The site on this helix-turn-helix transcriptional regulator from Veillonella poses a mixed chemical problem. Its helices set greasy leucine and valine side chains beside charged ones, and a loop rich in threonine runs alongside. A binder has to cover the nonpolar patches while giving the polar groups acceptable substitutes for water.

The target sequence, possibly a single domain of the protein: MKKHAKLKGLRNQCDLSQKKVGEQLGITAQAYNSKENGKTQFTYSECLVIRDMLAERLGTTLTIDELFA

The starting binder, an antibody Fv: VH: QVQLQQSGPGLVKPSQTLSLTCGISGDSSNFKAYTWNWLRQSPSRGLEWLGRTTYHGGVRNDYAVSMKSRITINPDTSRNQFSLQLNSVTPEDTAVYYCARSLLSLGGDPHSYLDVWGRGTLVTVSS VL: QSVLTQPPSASGTPGQRVTISCSGSSSNLANVLVNWYQQVPGKPPKLLIYYDKYRASGVSDRFSGSKSGTSASLAISGLQSEDEADYYCEATDISTGETVFGGGTKLTVL

In silico complex, binder last:
């Protein structure tokens, strides 16, 4: 099982719950948790939305590769 | 809240250079996290993207192929603004000009969206 | 693909659901992400939907986006008089990196 540890760390740094990110993606908190823990895959557009949410809150640029590798 | 404020003359004579400036109010530390776009809108051609400037480790400009020979876009991070210069204008360049912001995408991903727009500036090219 | 095609007009009555389509002239939209903008007369465009289906901040859930193969759609449910505006689709042309807009759809609320 491949966890997205960098994603989890940055999401927590932004004070964003899994529920809050799930709401933006149109999925449940449980569905988001499964994706973040590597049990199911993020779609490409989901990765872009999450990258954009985090980049804006952090005031920096982020790549898909660094968040989801 | 980020706001884009455009300035520049609304009347330009044919063969001269159209010059506009877009000022960015809000958190200036974010200039390098975004890509800064110019667009225009006219009844005959609708909405047209003209180009963008990105200031991240250097300046990168991307211009529409149709505009490449006449257009220059420059960032000015010290004044928190970016400019448009369009040379050798004709009446067909009459339009409302907009500046707009998109998030900077790294890693070869081309997708973006224009999340903040200026109010627009009507520029008329006429004798 | 450098052209996005929209119907020039659409109409509906209050409370109805209307859809506005966006199609590529010679490319498969399945490989690009489509954004939607609303333009009220006299104002700049405003982002409604990005990356096919995600609503921008503050946009009513009456607005939704979808994409199927060669066509993208904006749907407006519970139509209201303030929805009367021009609507534009937009995408990046992958071959050139340029931002491309559709011709716009004027929505009239009867």
């Amino acid at each position: 099982m491949k966890k997205h540890a960098k994603l989890k760390g940055l999401r927590n740094q932004c004070d964003l719950s899994q529920k809050k990110v799930g709401e933006q993606l149109g999925i449940t908190a449980q569905a988001y948790n499964s994706k973040e823990n590597g049990k199911t895959q993020f779609t490409y557009s989901e990765c872009l939305v999450i990258r954009d949410m985090l980049a804006e809150r952090l005031g920096t640029t982020l790549t898909i590769d660094e968040l989801f590798a | 809240q980020v706001q884009l404020q455009q300035s520049g003359p609304g009347l330009v004579k044919p063969s001269q250079t159209l010059s506009l400036t877009c000022g960015i109010s809000g958190d200036s530390s974010n200039f390098k996290a975004y890509t800064w776009n110019w667009l225009r809108q006219s009844p005959s051609r609708g909405l047209e993207w003209l180009g963008r400037t990105t200031y991240h480790g250097g300046v990168r400009n991307d211009y529409a192929v149709s505009m490449k020979s006449r257009i220059t876009i420059n960032p000015d991070t010290s004044r928190n603004q970016f400019s448009l210069q369009l040379n050798s204008v004709t009446p067909e360049d009459t339009a409302v000009y907009y500046c707009a912001r998109s998030l900077l995408s790294l890693g070869g991903d081309p997708h973006s969206y224009l999340d903040v727009w200026g109010r627009g500036t009507l520029v008329t090219v006429s004798s | 693909q450098s052209v996005l095609t929209q119907p020039p007009s659409a109409s509906g009555t209050p409370g109805q659901r209307v859809t506005i389509s966006c199609s590529g002239s010679s490319s498969n939209l399945a490989n690009v992400l489509v954004n939607w903008y609303q333009q009220v007369p006299g104002k700049p465009p405003k982002l409604l939907i990005y990356y096919d289906k995600y609503r921008a901040s503050g946009v009513s859930d009456r607005f939704s986006g979808s994409k199927s193969g060669t066509s993208a759609s904006l749907a407006i449910s519970g139509l209201q008089s303030e929805d009367e505006a021009d609507y534009y689709c937009e995408a990046t042309d992958i071959s050139t990196g340029e931002t491309v807009f559709g011709g716009g759809t004027k929505l009239t609320v009867l």

Binder residues carry H: for the heavy chain or L: for the light chain and are numbered sequentially along each, while target residues have no prefix. Each swap was made on the working design, the best one up to that point. However plausible, all structures and binding effects here were computed, not measured.

## Candidate 1: H:S29->T

H:S29, in CDR-H1, had no steady contact with the target. The threonine variant was predicted to bind about as tightly as the working design. Threonine made no steady contact either, so its extra methyl group probably had nothing to engage. Serine stayed.

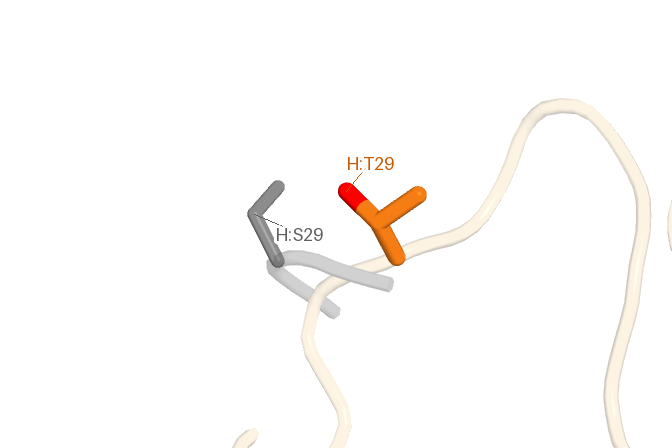
H:S29->T, with the old binder laid onto the new pose and no target residue near enough to draw; close-ups show old side chains in gray, new ones in orange and target residues in blue. Throughout, dashed lines are the polar contacts of just the one model drawn; the text counts only contacts that most of the models share.

## Candidate 2: L:R55->N

L:R55, in CDR-L2, only grazed Q24. Asparagine was predicted to weaken binding and was not kept. It grazed Q24 too, while elsewhere H:Y113 lost its hydrogen bond to D52. The local contacts do not explain the decline.

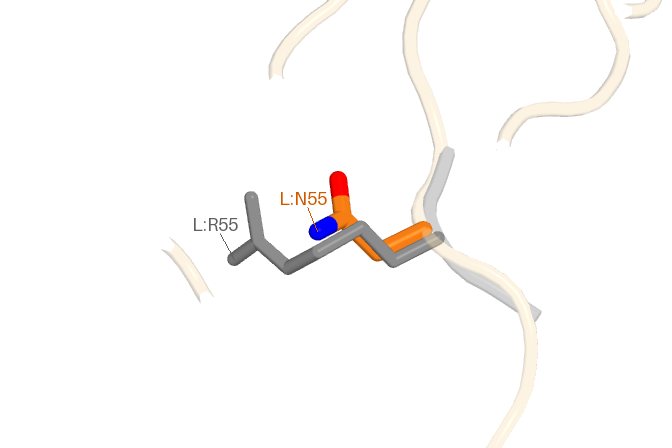
L:R55->N, with no target residue near enough to draw.

## Candidate 3: L:Y51->R

L:Y51, also in CDR-L2, packed against L48 and hydrogen-bonded to D52. With arginine, the modelled binding was severely impaired, and tyrosine stayed. The variant had no reliable pose from which to read contacts. Arginine might seem a natural partner for D52, but a flexible, charged chain is probably a poor replacement for a ring lying against leucine.

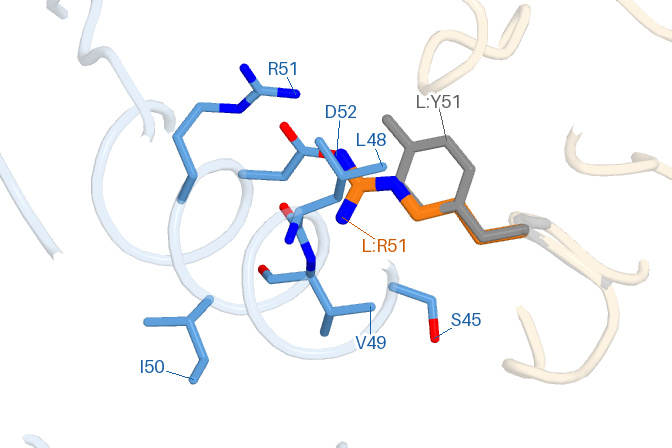
L:Y51->R laid onto the earlier design's pose, with target residues including L48, R51 and D52.

## Candidate 4: L:V32->S

L:V32, in CDR-L1, made no lasting contact with the target. Predicted binding after the swap to serine was better, and this became the working design. Serine made no lasting contact either, so the interface offers no direct explanation, though an effect on loop shape is possible.

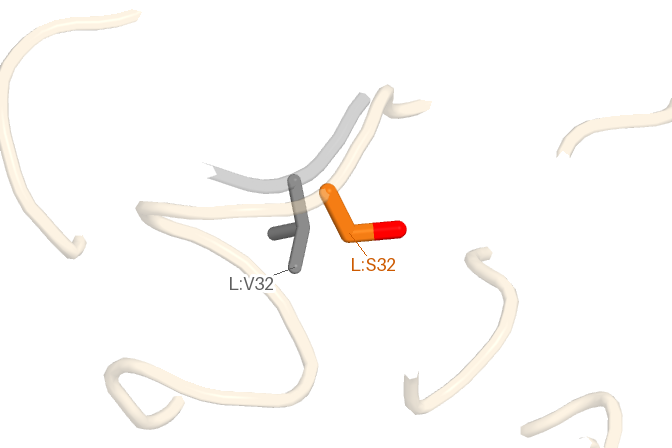
L:V32->S, with no target residue within drawing range.

## Candidate 5: H:K32->Y

H:K32, in CDR-H1, just brushed T61. The tyrosine variant roughly matched the working design in the predictions and was set aside. The ring also only brushed T61, suggesting that neither side chain contributed much. H:D109 lost its hydrogen bond to Y44 at no evident cost.

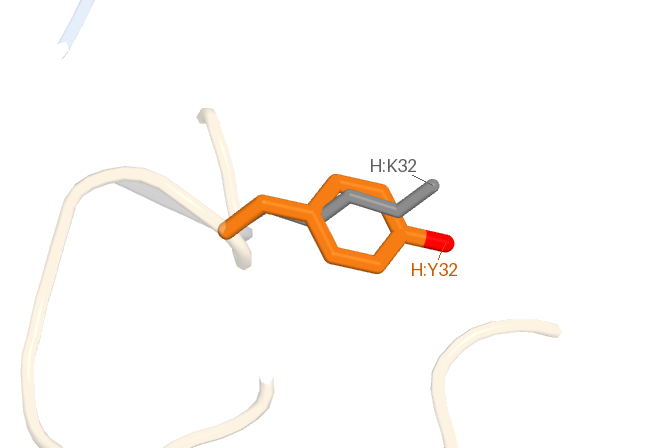
H:K32->Y, with no target residue close enough to show.

## Candidate 6: H:D115->R

H:D115, in CDR-H3, held its negative charge close to that of E56. Following the swap to arginine, the complex was predicted to be more stable, and the change was carried forward. Arginine formed a salt bridge with E56, and H:L103 also packed against that glutamate. Removing the repulsion between two acids probably helped, whatever the new bridge added.

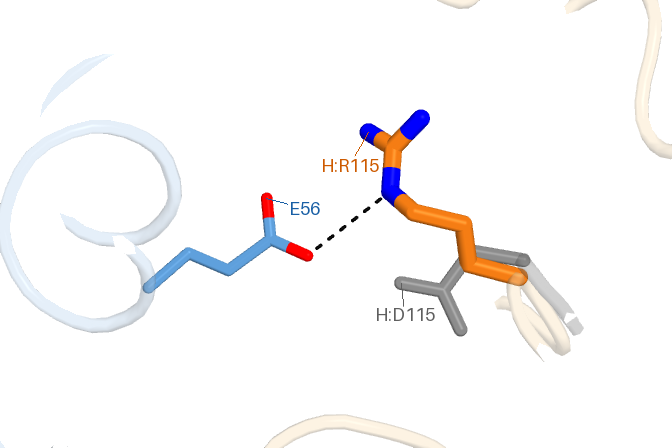
H:D115->R beside the target's E56.

## Candidate 7: H:D109->W

H:D109, in CDR-H3, hydrogen-bonded to Y44 and formed a salt bridge with R51. The tryptophan variant was predicted to bind far less tightly, so aspartate stayed. Tryptophan packed against Y44, and L:Y51 gained packing on D52, but both of the aspartate's polar links were gone. Added bulk apparently could not replace a charge partner for R51.

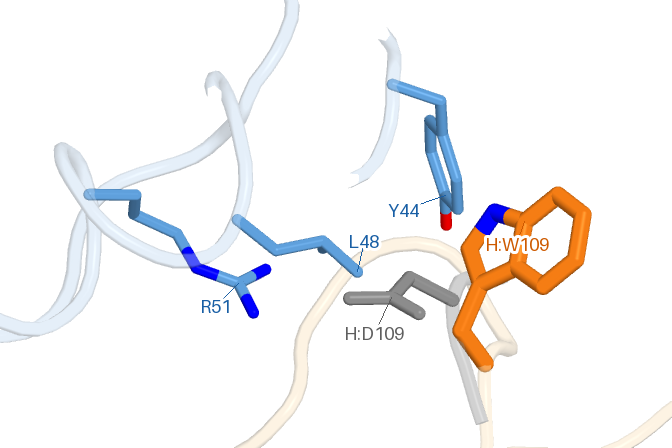
H:D109->W with the target's Y44, L48 and R51.

## Candidate 8: L:Y51->M

This swap put methionine in place of the tyrosine that rested on L48 and bonded to D52. It was predicted to weaken binding greatly and was dropped. Methionine packed against L48 and V49 but offered D52 no hydrogen bond. H:L106 also lost its packing on T61, and H:D109 its salt bridge with R51. Nonpolar contact alone seemed insufficient here.

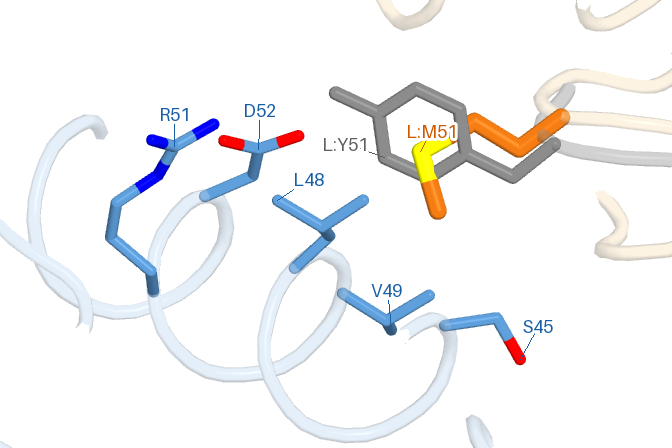
L:Y51->M with target residues including L48, V49 and D52.

## Candidate 9: L:Y51->F

Phenylalanine removed only the hydroxyl from L:Y51, the residue spanning L48 and D52. Modelled binding was impaired, and tyrosine again stayed. The ring still packed against L48, but the hydrogen bond to D52 was lost. Since arginine and methionine had cost more, both the ring and the hydroxyl probably mattered.

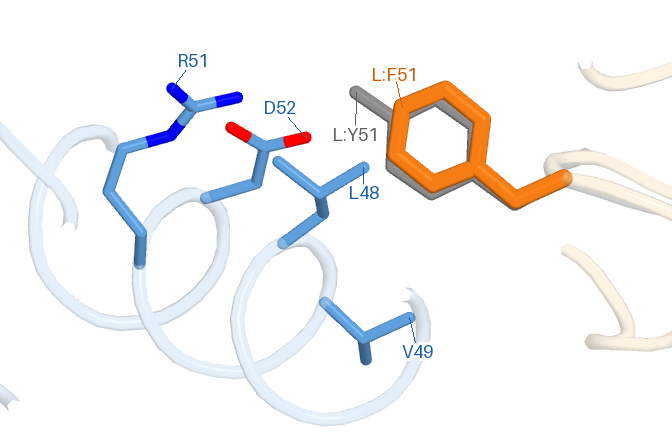
L:Y51->F with the target's L48, V49, R51 and D52.

## Candidate 10: L:Y50->S

L:Y50, a framework residue, hydrogen-bonded to Q24. Predicted binding with serine was far worse, and the swap was discarded. Serine has a hydroxyl too, but this short side chain made no steady target contact.

The heavy chain also lost the H:Y113 hydrogen bond to D52 and the contacts of H:L103 and H:R115 with E56, although H:R101 gained a salt bridge there. The tyrosine may therefore have supported neighbouring CDR-H3 as well as reaching Q24.

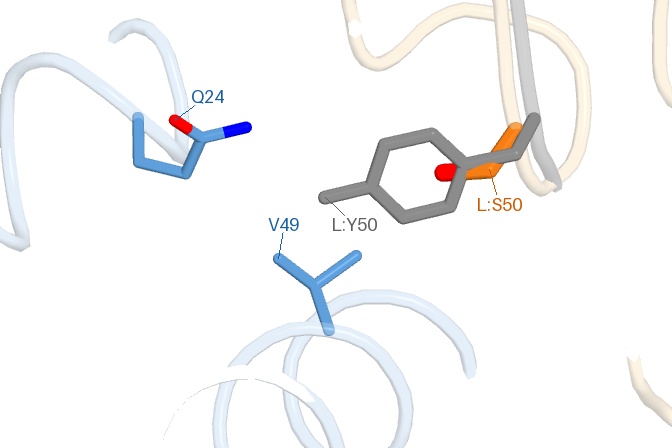
L:Y50->S with the target's Q24 and V49.

## Candidate 11: H:L104->N

H:L104, in CDR-H3, packed against T61 in the target's loop. The asparagine variant outperformed the working design in the predictions and replaced it. Asparagine kept the packing on T61, and H:D109 gained packing on L48. A polar side chain may suit this threonine-rich loop better, though no new hydrogen bond appeared to confirm that.

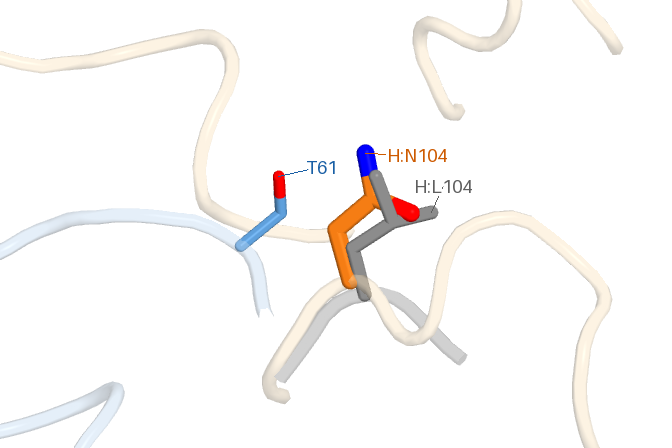
H:L104->N beside the target's T61.

## Candidate 12: L:R55->Q

In the updated working design, L:R55 hydrogen-bonded to Q24 through its own backbone. With glutamine, the computed complex was about equally stable, and arginine stayed. The bond survived, as suits a contact that does not use the side chain.

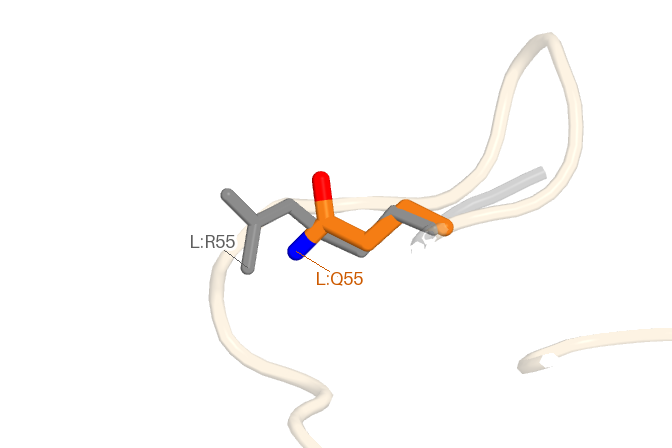
L:R55->Q, with no target residue near enough to draw.

## Candidate 13: L:R55->K

Lysine preserved the positive charge of L:R55, whose link to Q24 ran through the backbone. This variant was predicted to bind about as tightly and was not adopted. The backbone bond remained, and with lysine and glutamine faring alike, charge seemed unimportant here.

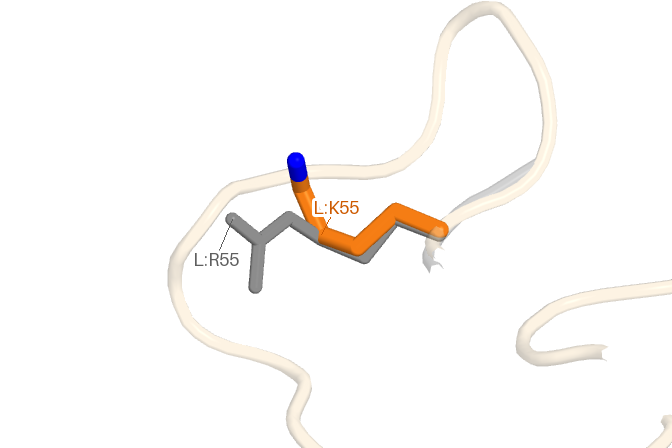
L:R55->K, with no target residue within drawing range.

## Candidate 14: H:Y113->L

H:Y113, in CDR-H3, both packed against D52 and hydrogen-bonded to it. Leucine was predicted to leave binding essentially unchanged, so tyrosine stayed. Leucine hardly reached D52, and H:N30 lost its hydrogen bond to the G59 backbone. New packing of H:L103 on A55 and of L:Y51 on V49 may have compensated.

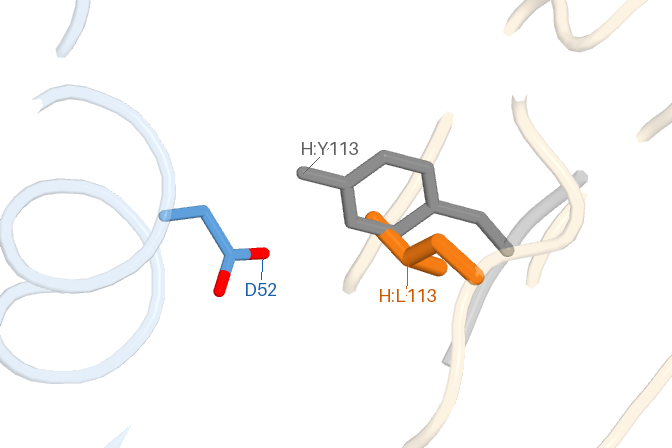
H:Y113->L beside the target's D52.

## Candidate 15: H:Y34->F

H:Y34, in CDR-H1, lightly touched E56 and G59. Modelled binding with phenylalanine was about the same, and the swap was not kept. Phenylalanine made no steady target contact, suggesting that this hydroxyl, unlike that of L:Y51, had been doing little.

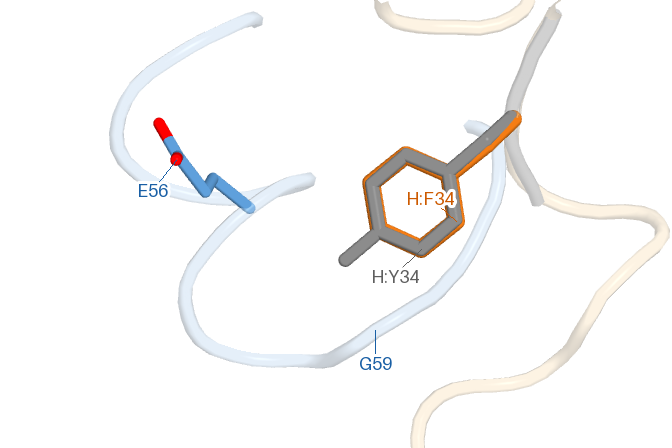
H:Y34->F with the target's E56 and G59.

## Candidate 16: H:R115->H

H:R115 formed the salt bridge with E56. Predicted binding with histidine was on par with the working design, which kept arginine. Histidine made only glancing contact with E56, so the bridge appeared dispensable. The earlier gain at this position probably came mostly from removing aspartate's negative charge.

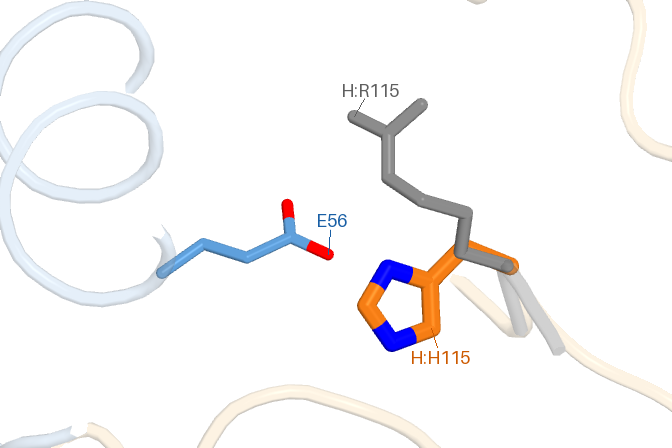
H:R115->H beside the target's E56.

## Candidate 17: L:R55->Y

This swap put tyrosine at L:R55, where the backbone bonded to Q24. The variant roughly matched the working design in the predictions, and arginine stayed. The backbone bond again persisted. The position seemed to tolerate varied larger side chains, although the decline with asparagine, tried on an earlier design, remained unexplained.

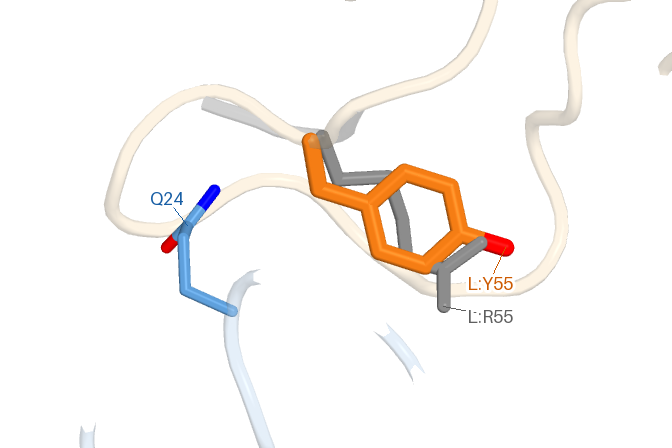
L:R55->Y beside the target's Q24.

## The final design

The best design overall came from candidate 11 and carried L:V32->S, H:D115->R and H:L104->N. It was predicted to bind far better than the starting antibody, with a confidently modelled interface.

Its sequences: VH: QVQLQQSGPGLVKPSQTLSLTCGISGDSSNFKAYTWNWLRQSPSRGLEWLGRTTYHGGVRNDYAVSMKSRITINPDTSRNQFSLQLNSVTPEDTAVYYCARSLNSLGGDPHSYLRVWGRGTLVTVSS VL: QSVLTQPPSASGTPGQRVTISCSGSSSNLANSLVNWYQQVPGKPPKLLIYYDKYRASGVSDRFSGSKSGTSASLAISGLQSEDEADYYCEATDISTGETVFGGGTKLTVL

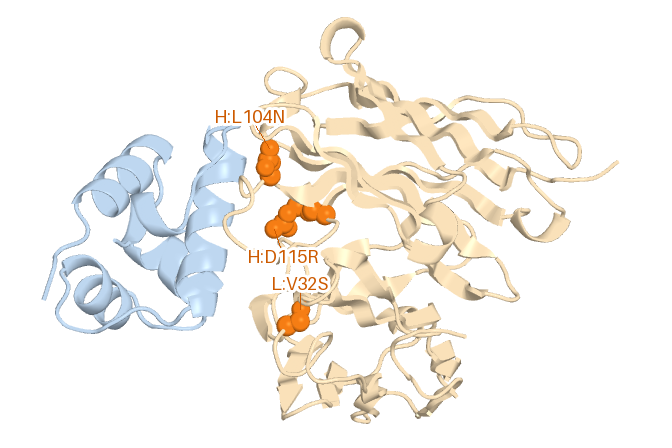
The whole final complex, with the target in pale blue, the binder in pale orange and the side chains that differ from the start as orange spheres.

## What this target wants

The predictions favor tyrosine at L:Y51, with its ring on L48 and its hydroxyl bonded to D52. They also favor a tyrosine that reaches Q24 from L:Y50 and an acid facing R51 at H:D109. Near E56, they favor avoiding negative charge: arginine and histidine served about equally at heavy-chain position 115.

Polar H:N104 was preferred to leucine against T61, and L:S32 to valine for reasons the contacts did not reveal. L:Y54 against L25, S45 and V49, H:H111 against Y44 and L48, H:L103 against D52, and H:N30, H:A33 and H:L106 along the loop also carried the modelled interface, but were never varied.

H:Y113 tolerated leucine, and L:R55 tolerated every replacement tried except asparagine. The main things to avoid, by these predictions, are losing the ring or hydroxyl of L:Y51, shortening L:Y50, and trading the charge of H:D109 for bulk.